A lone tryptophan lies among the charged and greasy side chains of this site on a 4'-phosphopantetheinyl transferase superfamily protein from Flavobacteriales.

Target sequence: MAQVQVRFFLHNYSWEQDSEDAYLALMPDNQLSEIRQFKHFKGYFNALAGKLLLLLALRADGQSPQRLAEIEAGPHGKPFHPDLFHFNVTHTDGLVAIAWSHDLPVGLDSERVRQKDPYLFTKQFNPVEMEGFRTSEDPVRAFFKRWTQKEAIVKEIGDGLTLPLREITEAQPGQFQFREKSWNTTPIEVGSENHFVHLAVEGEAPDVHVEAVRF

Starting 64-residue minibinder: MRRYDYDFRFKVRMFLETKGPLDEPDEDVEEVSFDGKELYVNAEELADFMDEYGYEDFYDFFND

Folding the sequences together gives this model.
Amino acid sequence: MAQVQVRFFLHNYSWEQDSEDAYLALMPDNQLSEIRQFKHFKGYFNALAGKLLLLLALRADGQSPQRLAEIEAGPHGKPFHPDLFHFNVTHTDGLVAIAWSHDLPVGLDSERVRQKDPYLFTKQFNPVEMEGFRTSEDPVRAFFKRWTQKEAIVKEIGDGLTLPLREITEAQPGQFQFREKSWNTTPIEVGSENHFVHLAVEGEAPDVHVEAVRF
Amino acid sequence: MRRYDYDFRFKVRMFLETKGPLDEPDEDVEEVSFDGKELYVNAEELADFMDEYGYEDFYDFFND
Repeated sequence: MAQVQVRFFLHNYSWEQDSEDAYLALMPDNQLSEIRQFKHFKGYFNALAGKLLLLLALRADGQSPQRLAEIEAGPHGKPFHPDLFHFNVTHTDGLVAIAWSHDLPVGLDSERVRQKDPYLFTKQFNPVEMEGFRTSEDPVRAFFKRWTQKEAIVKEIGDGLTLPLREITEAQPGQFQFREKSWNTTPIEVGSENHFVHLAVEGEAPDVHVEAVRF
Repeated sequence: MRRYDYDFRFKVRMFLETKGPLDEPDEDVEEVSFDGKELYVNAEELADFMDEYGYEDFYDFFND
């Protein structure tokens, strides 16, 4: 059975023990340059937190932290490590998470629940999904659940934003079909009723290990 | 492209389906380029979205 590790950092935009300088000191120069492109505090915070989660994954894998400098970008911008593990990082307001695996590519997506009109998204959801939102006790939450499932799948595929979300269809709970292939989505419980997080992998459900982390 | 992380690009899709694009330019509208398409979006709503994800200057975001 495929193994996937997930770590998440649920946060309020502060570092424990004023550790920011120590965390920045861990970053290779090319990673610092990416972080410093964020001019607003929330983006900067989540960018640094994402790199810290990558360092944590490297350490858990027995790797030197200097290998963080080896992260590359694929043709559509998906970050990858050429030699180590598959991974994906996601962030939204108040949450950053990473999934990684030696066994298979992963996609991870997160959203904070907020006001949306699900019925505006006719290009992204098929009629069955729209009816599901309509009959749900909470259509907005049903929308964010399904949105994060589909986006996690698109991120696993790694072909960018042009993939037609409407064509990604659920055949069984949490199991999706797209272009004669299938994906499993696994909800990641992060201890917040205000967030949805989903892991996506091609094929069958993996064995997922989830831990909260603090920085 | 390097001005945004990979994850952020997927957040833009939700914004565009909700708040943009507009059919016509007016004084409170910005023309932006995203994934090779030119779009019109409300400048205040774009700024609010960019601020939510920590980007300050949407001109750099859409014109790189």

Every structure here is computed, and every verdict rests on predicted interface scores, not measured affinity. Mutations are always in the binder. The starting design, which has no reliable pose, is the first running best.

What follows from Y to M at position 6 (helix 1) and Y to E at position 53 (helix 2)?

Prediction: The design underperforms in silico and is dropped. Neither version docks convincingly, so contacts cannot explain why.

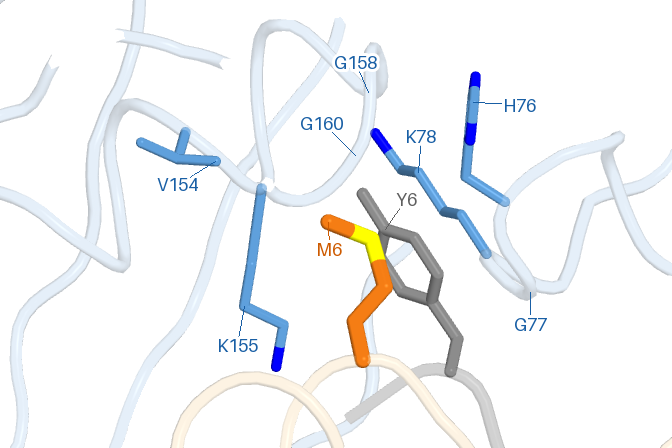
Y to M at position 6 (old side chain gray, new orange), with target K78, V154 and K155 in blue. Each close-up shows one of several predicted models, with close polar atoms joined by dashes; the text follows the consensus of the predictions, so the two can differ.

What about D to E at position 7, T to S at position 18 and L to Y at position 39?

Prediction: This design outperforms the start in silico and becomes the running best. A credible pose emerges, in which E7 on helix 1 hydrogen-bonds to target T90 and the H91 backbone and forms a salt bridge with target K155. Glutamate's extra reach may help, though the mutations are not separated. S18 rests against target F121, while Y39 in strand 2 makes no lasting contact.

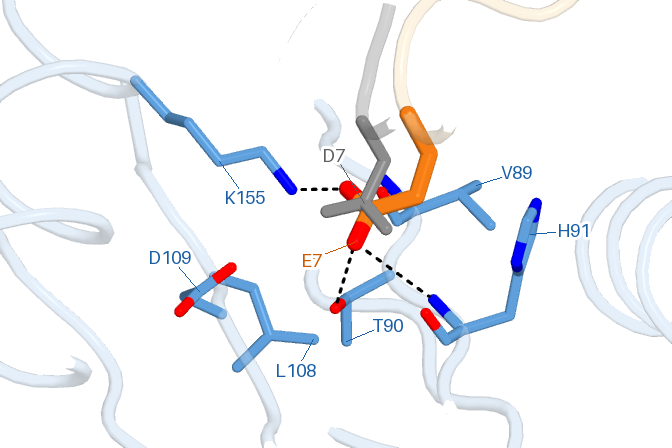
D to E at position 7, with target T90, H91 and K155.

How does helix 1 take R to E at position 13, E to Q at position 17, K to Q at position 19 and G to S at position 20?

Prediction: The set is predicted to improve binding and is kept. The pose shifts. E13 meets target L161, where arginine only grazed that loop. Q17 trades target T162 for L161 and bonds through its backbone to target Q124. Position 19 loses a hydrogen bond to target K123, which S20 now lies against. Binder E45 gains a salt bridge to target K116, while binder E52 loses one to target R114.

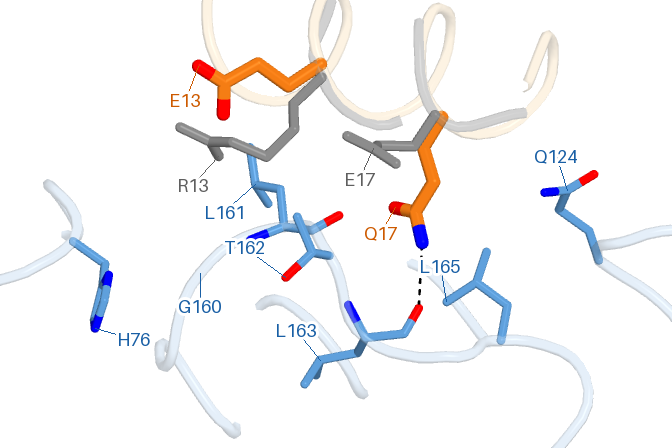
E to Q at position 17 and R to E at position 13, with target Q124 and L161.

What comes of F to I at position 10 and G to L at position 54?

Prediction: The design is inferior by the score and is set aside. On helix 1, F10 lies against target E151, V154 and K155. Isoleucine loses V154, suggesting that the broad ring fills this spot better. Loop position 54 gives up a faint contact with target H40.

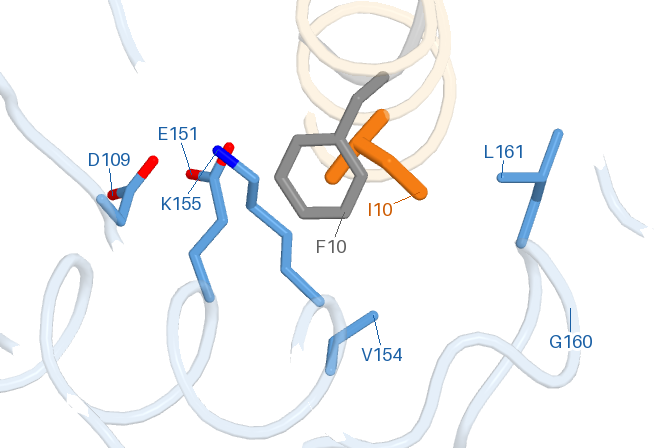
F to I at position 10, with target E151, V154 and K155.

What about R to K at position 3, P to G at position 21, F to L at position 34 and D to E at position 64?

Prediction: Superior by the score, this becomes the running best. The contacts offer no reason: loop positions 3 and 21 still just brush target Q37 and K123, and the other two have no stable partner.

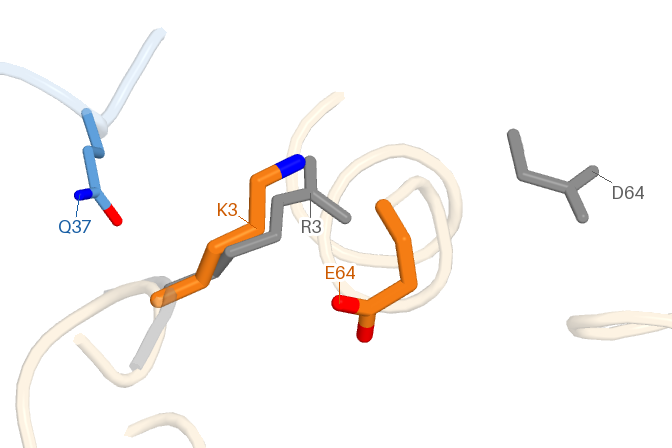
R to K at position 3 and D to E at position 64, with target Q37.

Does E to D at position 56 matter?

Prediction: The score is essentially unchanged, and E56 stays. Either acid on helix 3 leans on target K39, so length seems unimportant here.

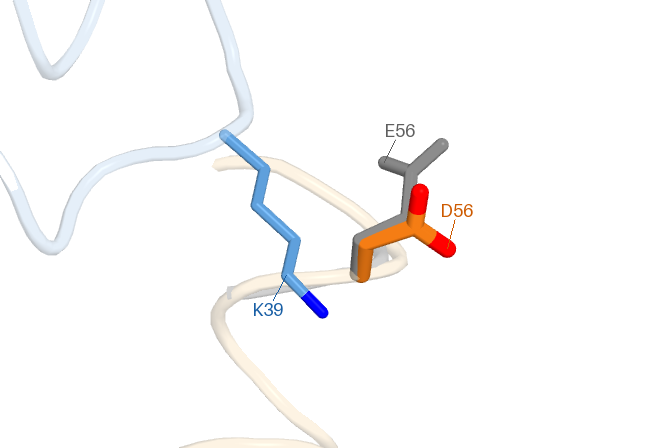
E to D at position 56, with target K39.

What happens with R to S at position 2, Y to Q at position 4, F to T at position 8 and E to Y at position 52?

Prediction: The mutations are predicted to impair binding and are discarded. In the N-terminal loop, position 2 lets go of target P75 and G77, and position 4 loses its hold on target Q37 and F38. T8 still touches that phenylalanine. Y52 finds hydrogen bonds to target H40, N46 and H91 but forfeits a salt bridge with target R112.

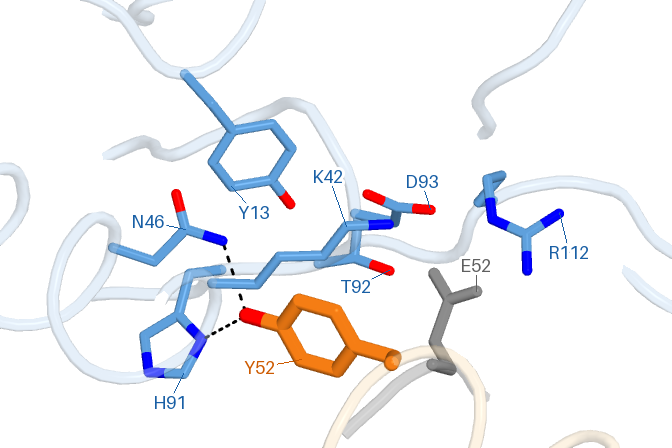
E to Y at position 52, with target N46, H91 and R112.

How about E to S at position 7, Q to M at position 17, Y to D at position 53 and E to Y at position 56?

Prediction: The design underperforms badly in silico, and the running best stands. Short, neutral S7 loses the bonds to target T90, H91 and K155. M17, lacking an amide, loses the hydrogen bond to the target L163 backbone. D53 pairs with target R114, but binder D48 loses its salt bridges to target R114 and K116.

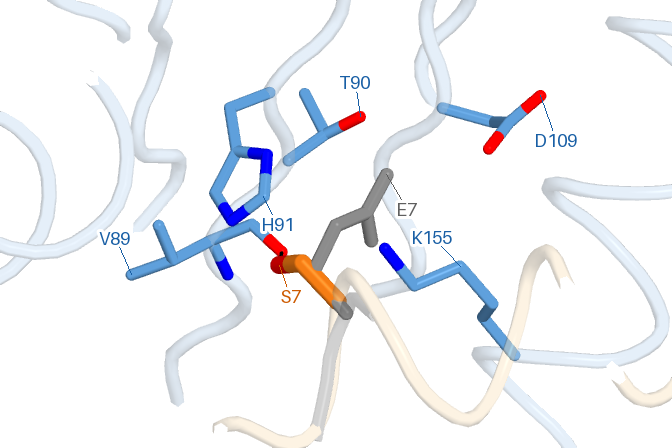
E to S at position 7, with target T90, H91 and K155.

What follows from F to Y at position 8, S to A at position 18, D to V at position 48 and D to E at position 51?

Prediction: The design roughly ties in silico and is not adopted. Y8 and A18 preserve the packing on target F38 and F121, respectively. On helix 2, uncharged V48 loses the salt bridges, while E51 adds a backbone hydrogen bond to target H40, so the effects may cancel.

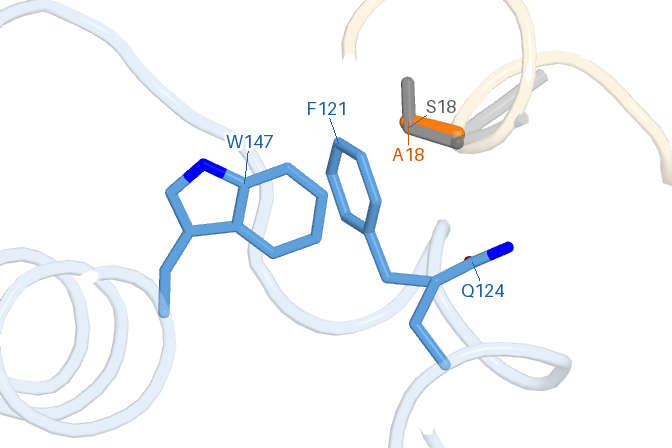
S to A at position 18, with target F121 and W147.

What about R to Q at position 9, A to I at position 43 and M to F at position 50?

Prediction: The result is far inferior by the score and is dropped. Q9 loses arginine's hydrogen bond to the target G77 backbone. Positions 43 and 50 have no stable target partner either way, but bulkier residues might disturb helix 2, where E45 loses its salt bridge.

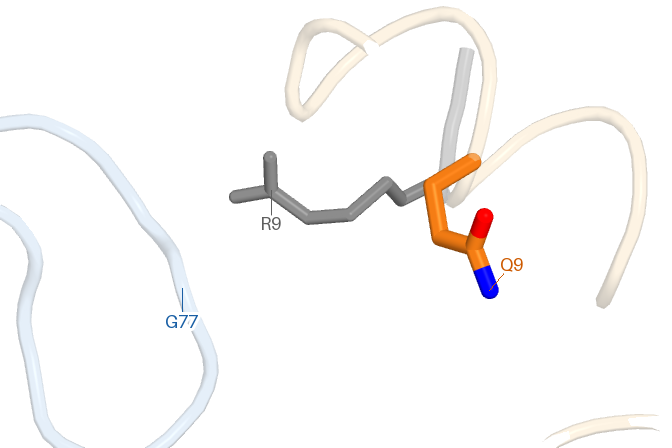
R to Q at position 9, with target G77.

What do E to D at position 7 and E to R at position 13 do together?

Prediction: They are predicted to impair binding sharply, and neither is kept. D7 retains glutamate's partners, and R13 adds packing on target W147 and a salt bridge with target E151. However, the pose shifts, and binder R2 and Y4 lose contacts. Local gains may come at the expense of the overall fit.

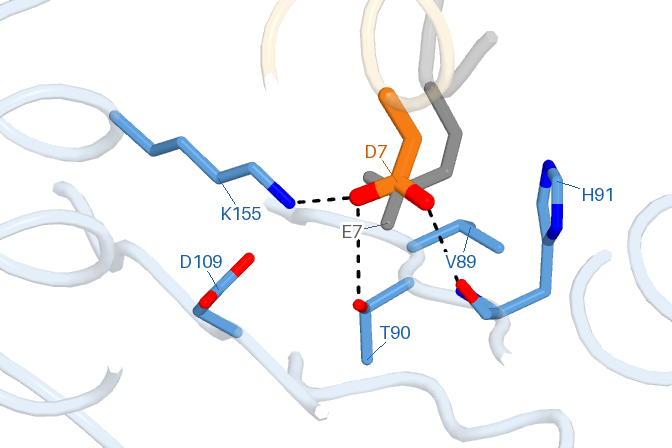
E to D at position 7, with target T90, H91 and K155.

What comes of F to L at position 62, in helix 3?

Prediction: This design outperforms the running best in silico and replaces it. Neither side chain holds on to the target, so the effect is presumably indirect. The N-terminus rearranges: M1 settles against target D29 and S33, and R2 leaves target G77 to bond through its backbone to target S33.

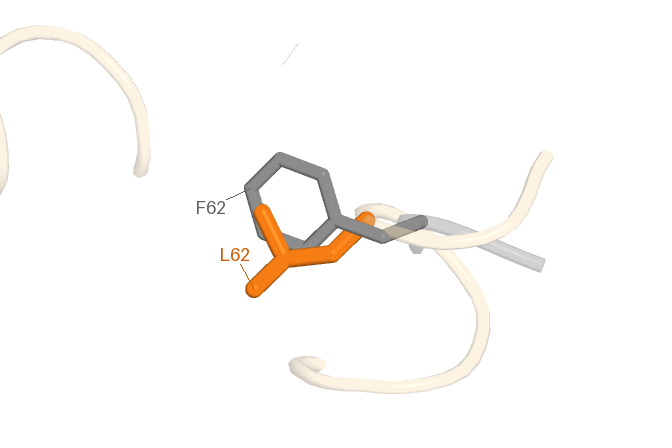
F to L at position 62, with no target residue near enough to draw.

How about Y to Q at position 4, F to M at position 8, F to Y at position 10 and S to Y at position 20?

Prediction: The design underperforms heavily in silico and is discarded. No reliable pose remains. Previously, Y4 and F8 covered target F38, F10 met target V154, and S20 bonded to target K123 and Q124. Disturbed aromatic packing is a plausible cause, but no single mutation can be blamed.

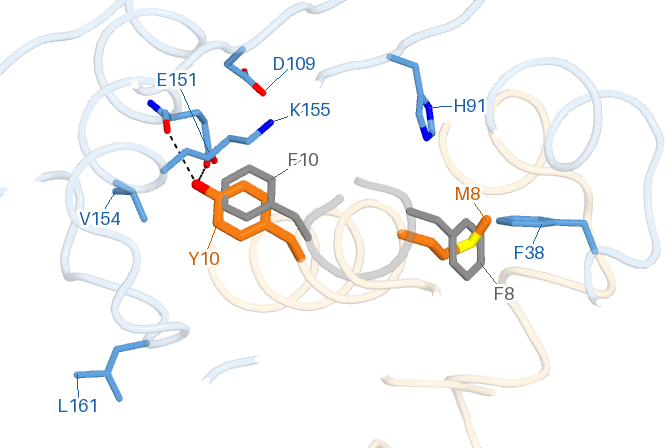
F to Y at position 10 and F to M at position 8, with target F38 and V154.

What happens with R to L at position 2, E to D at position 7, Q to R at position 17 and S to I at position 18?

Prediction: By the score, the design is far inferior, so the running best holds. D7 keeps the same partners, and R17 and I18 add some, but the pose moves. L2 loses the bonds to target S33 and E34, and binder M1 comes away from the same helix.

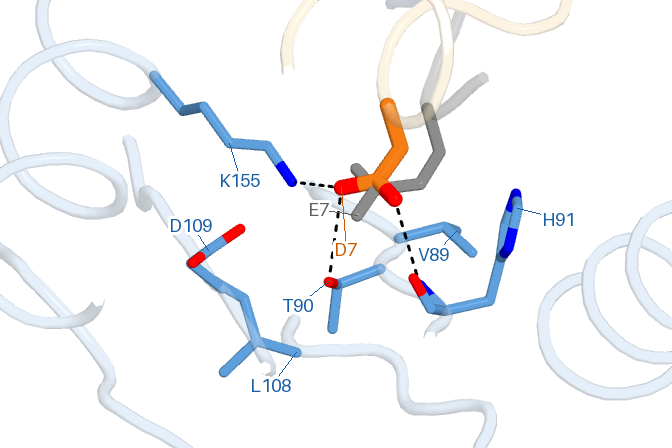
E to D at position 7, with target H91, D109 and K155.

What about P to E at position 25 and D to E at position 51?

Prediction: The pair is predicted to improve binding and carries forward. Contacts do not show why. Loop position 25 remains without a steady partner, and E51, like aspartate, bonds to target H40 and K42 while sitting near the like charge of target D93.

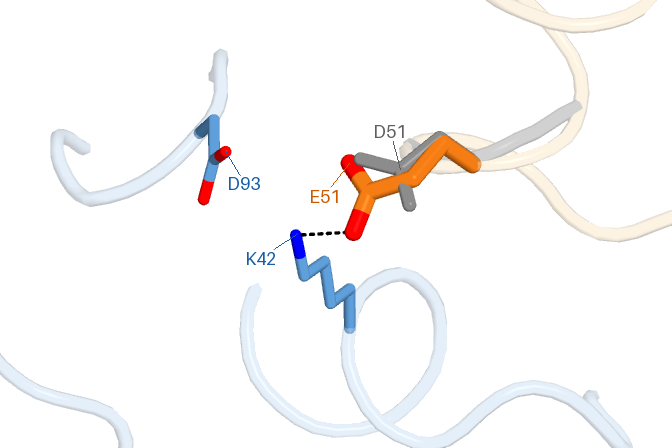
D to E at position 51, with target K42 and D93.

What follows from K to R at position 3, E to R at position 13, S to T at position 18 and G to P at position 21?

Prediction: The design underperforms by a wide margin in silico and is dropped. T18 keeps serine's contacts with target F121 and W147, but R13 loses target L161, R3 approaches the like charge of target K39, and P21 no longer grazes target K123. The pose shifts, loosening binder M1 and R2.

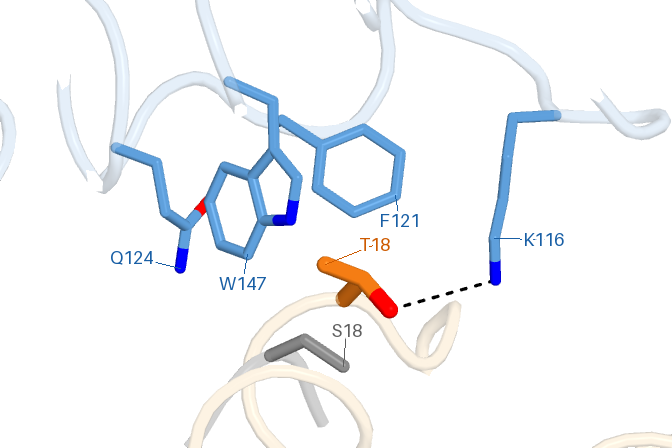
S to T at position 18, with target F121 and W147.

How about D to N at position 5, Q to K at position 17 and G to W at position 21?

Prediction: These mutations are predicted to impair binding severely and are left behind. K17 keeps glutamine's contacts, and W21 gains packing on target L120 and K123. Yet N5 loses a backbone hydrogen bond to target E34, and binder M1 loses its packing, which may outweigh those gains.

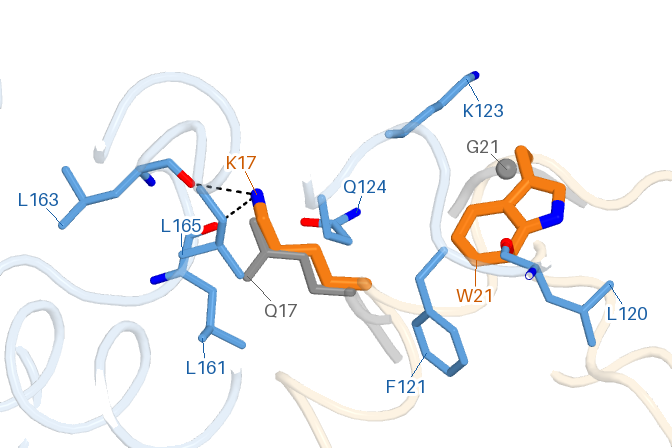
Q to K at position 17 and G to W at position 21, with target L120, K123 and L163.

What comes of D to G at position 5, F to Q at position 10 and Q to N at position 17?

Prediction: Far inferior by the score, this design is not kept. G5 has no side chain to offer target A47 or H91, and polar Q10 only skims the surface phenylalanine covered. N17 loses target L163 and L165, probably because it is shorter.

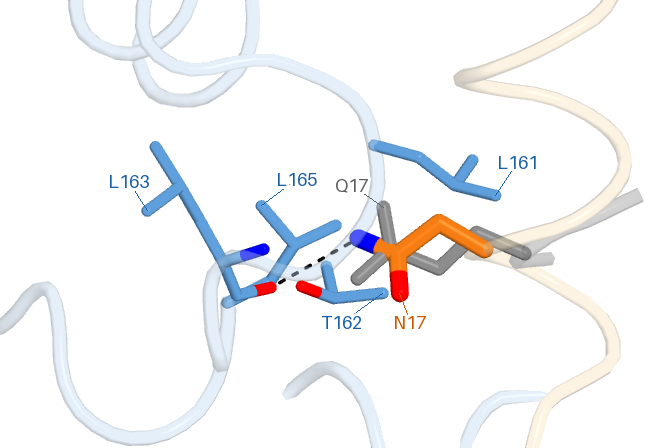
Q to N at position 17, with target L163 and L165.

The overall best is the design that introduces E25 and E51, along with all the mutations kept before it. It far outperforms the start in silico and has a confidently predicted interface.

Final sequence: MRKYDYEFRFKVEMFLQSQSGLDEEDEDVEEVSLDGKEYYVNAEELADFMEEYGYEDFYDFLNE

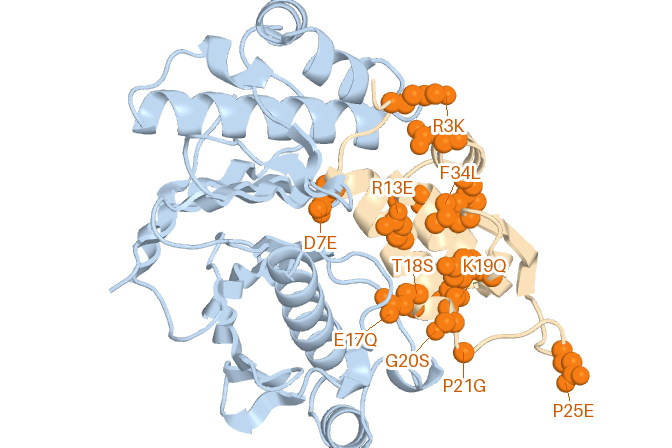
The final complex, with the target pale blue, the binder pale orange and side chains that differ from the start as orange spheres.

The predictions favor a first helix that matches both charge and shape. Glutamate at position 7 reaches target T90, H91 and K155, while binder K11 pairs with the target's acidic D109, E111 and E151. Binder F10 and M14 supply nonpolar bulk against target V154 and W147, respectively. Binder E13 rests on target L161, the long amide of Q17 reaches the target L163 backbone, and a small residue at position 18 fits against target F121.

Around that helix, they favor aromatics at positions 4 and 8 over target F38, aspartate at position 5 beside target H91, and an N-terminus lying along target D29 to Q37. Acids at positions 45, 48 and 51 face target K116, R114 and K42, although the one at 48 may be dispensable. Leucine is preferred to phenylalanine at position 62, away from the interface.

Mostly on the evidence of combined mutations, the predictions advise against shortening E7, replacing F10 or Q17, placing arginine at position 13, or adding local contacts at the cost of unseating the N-terminus.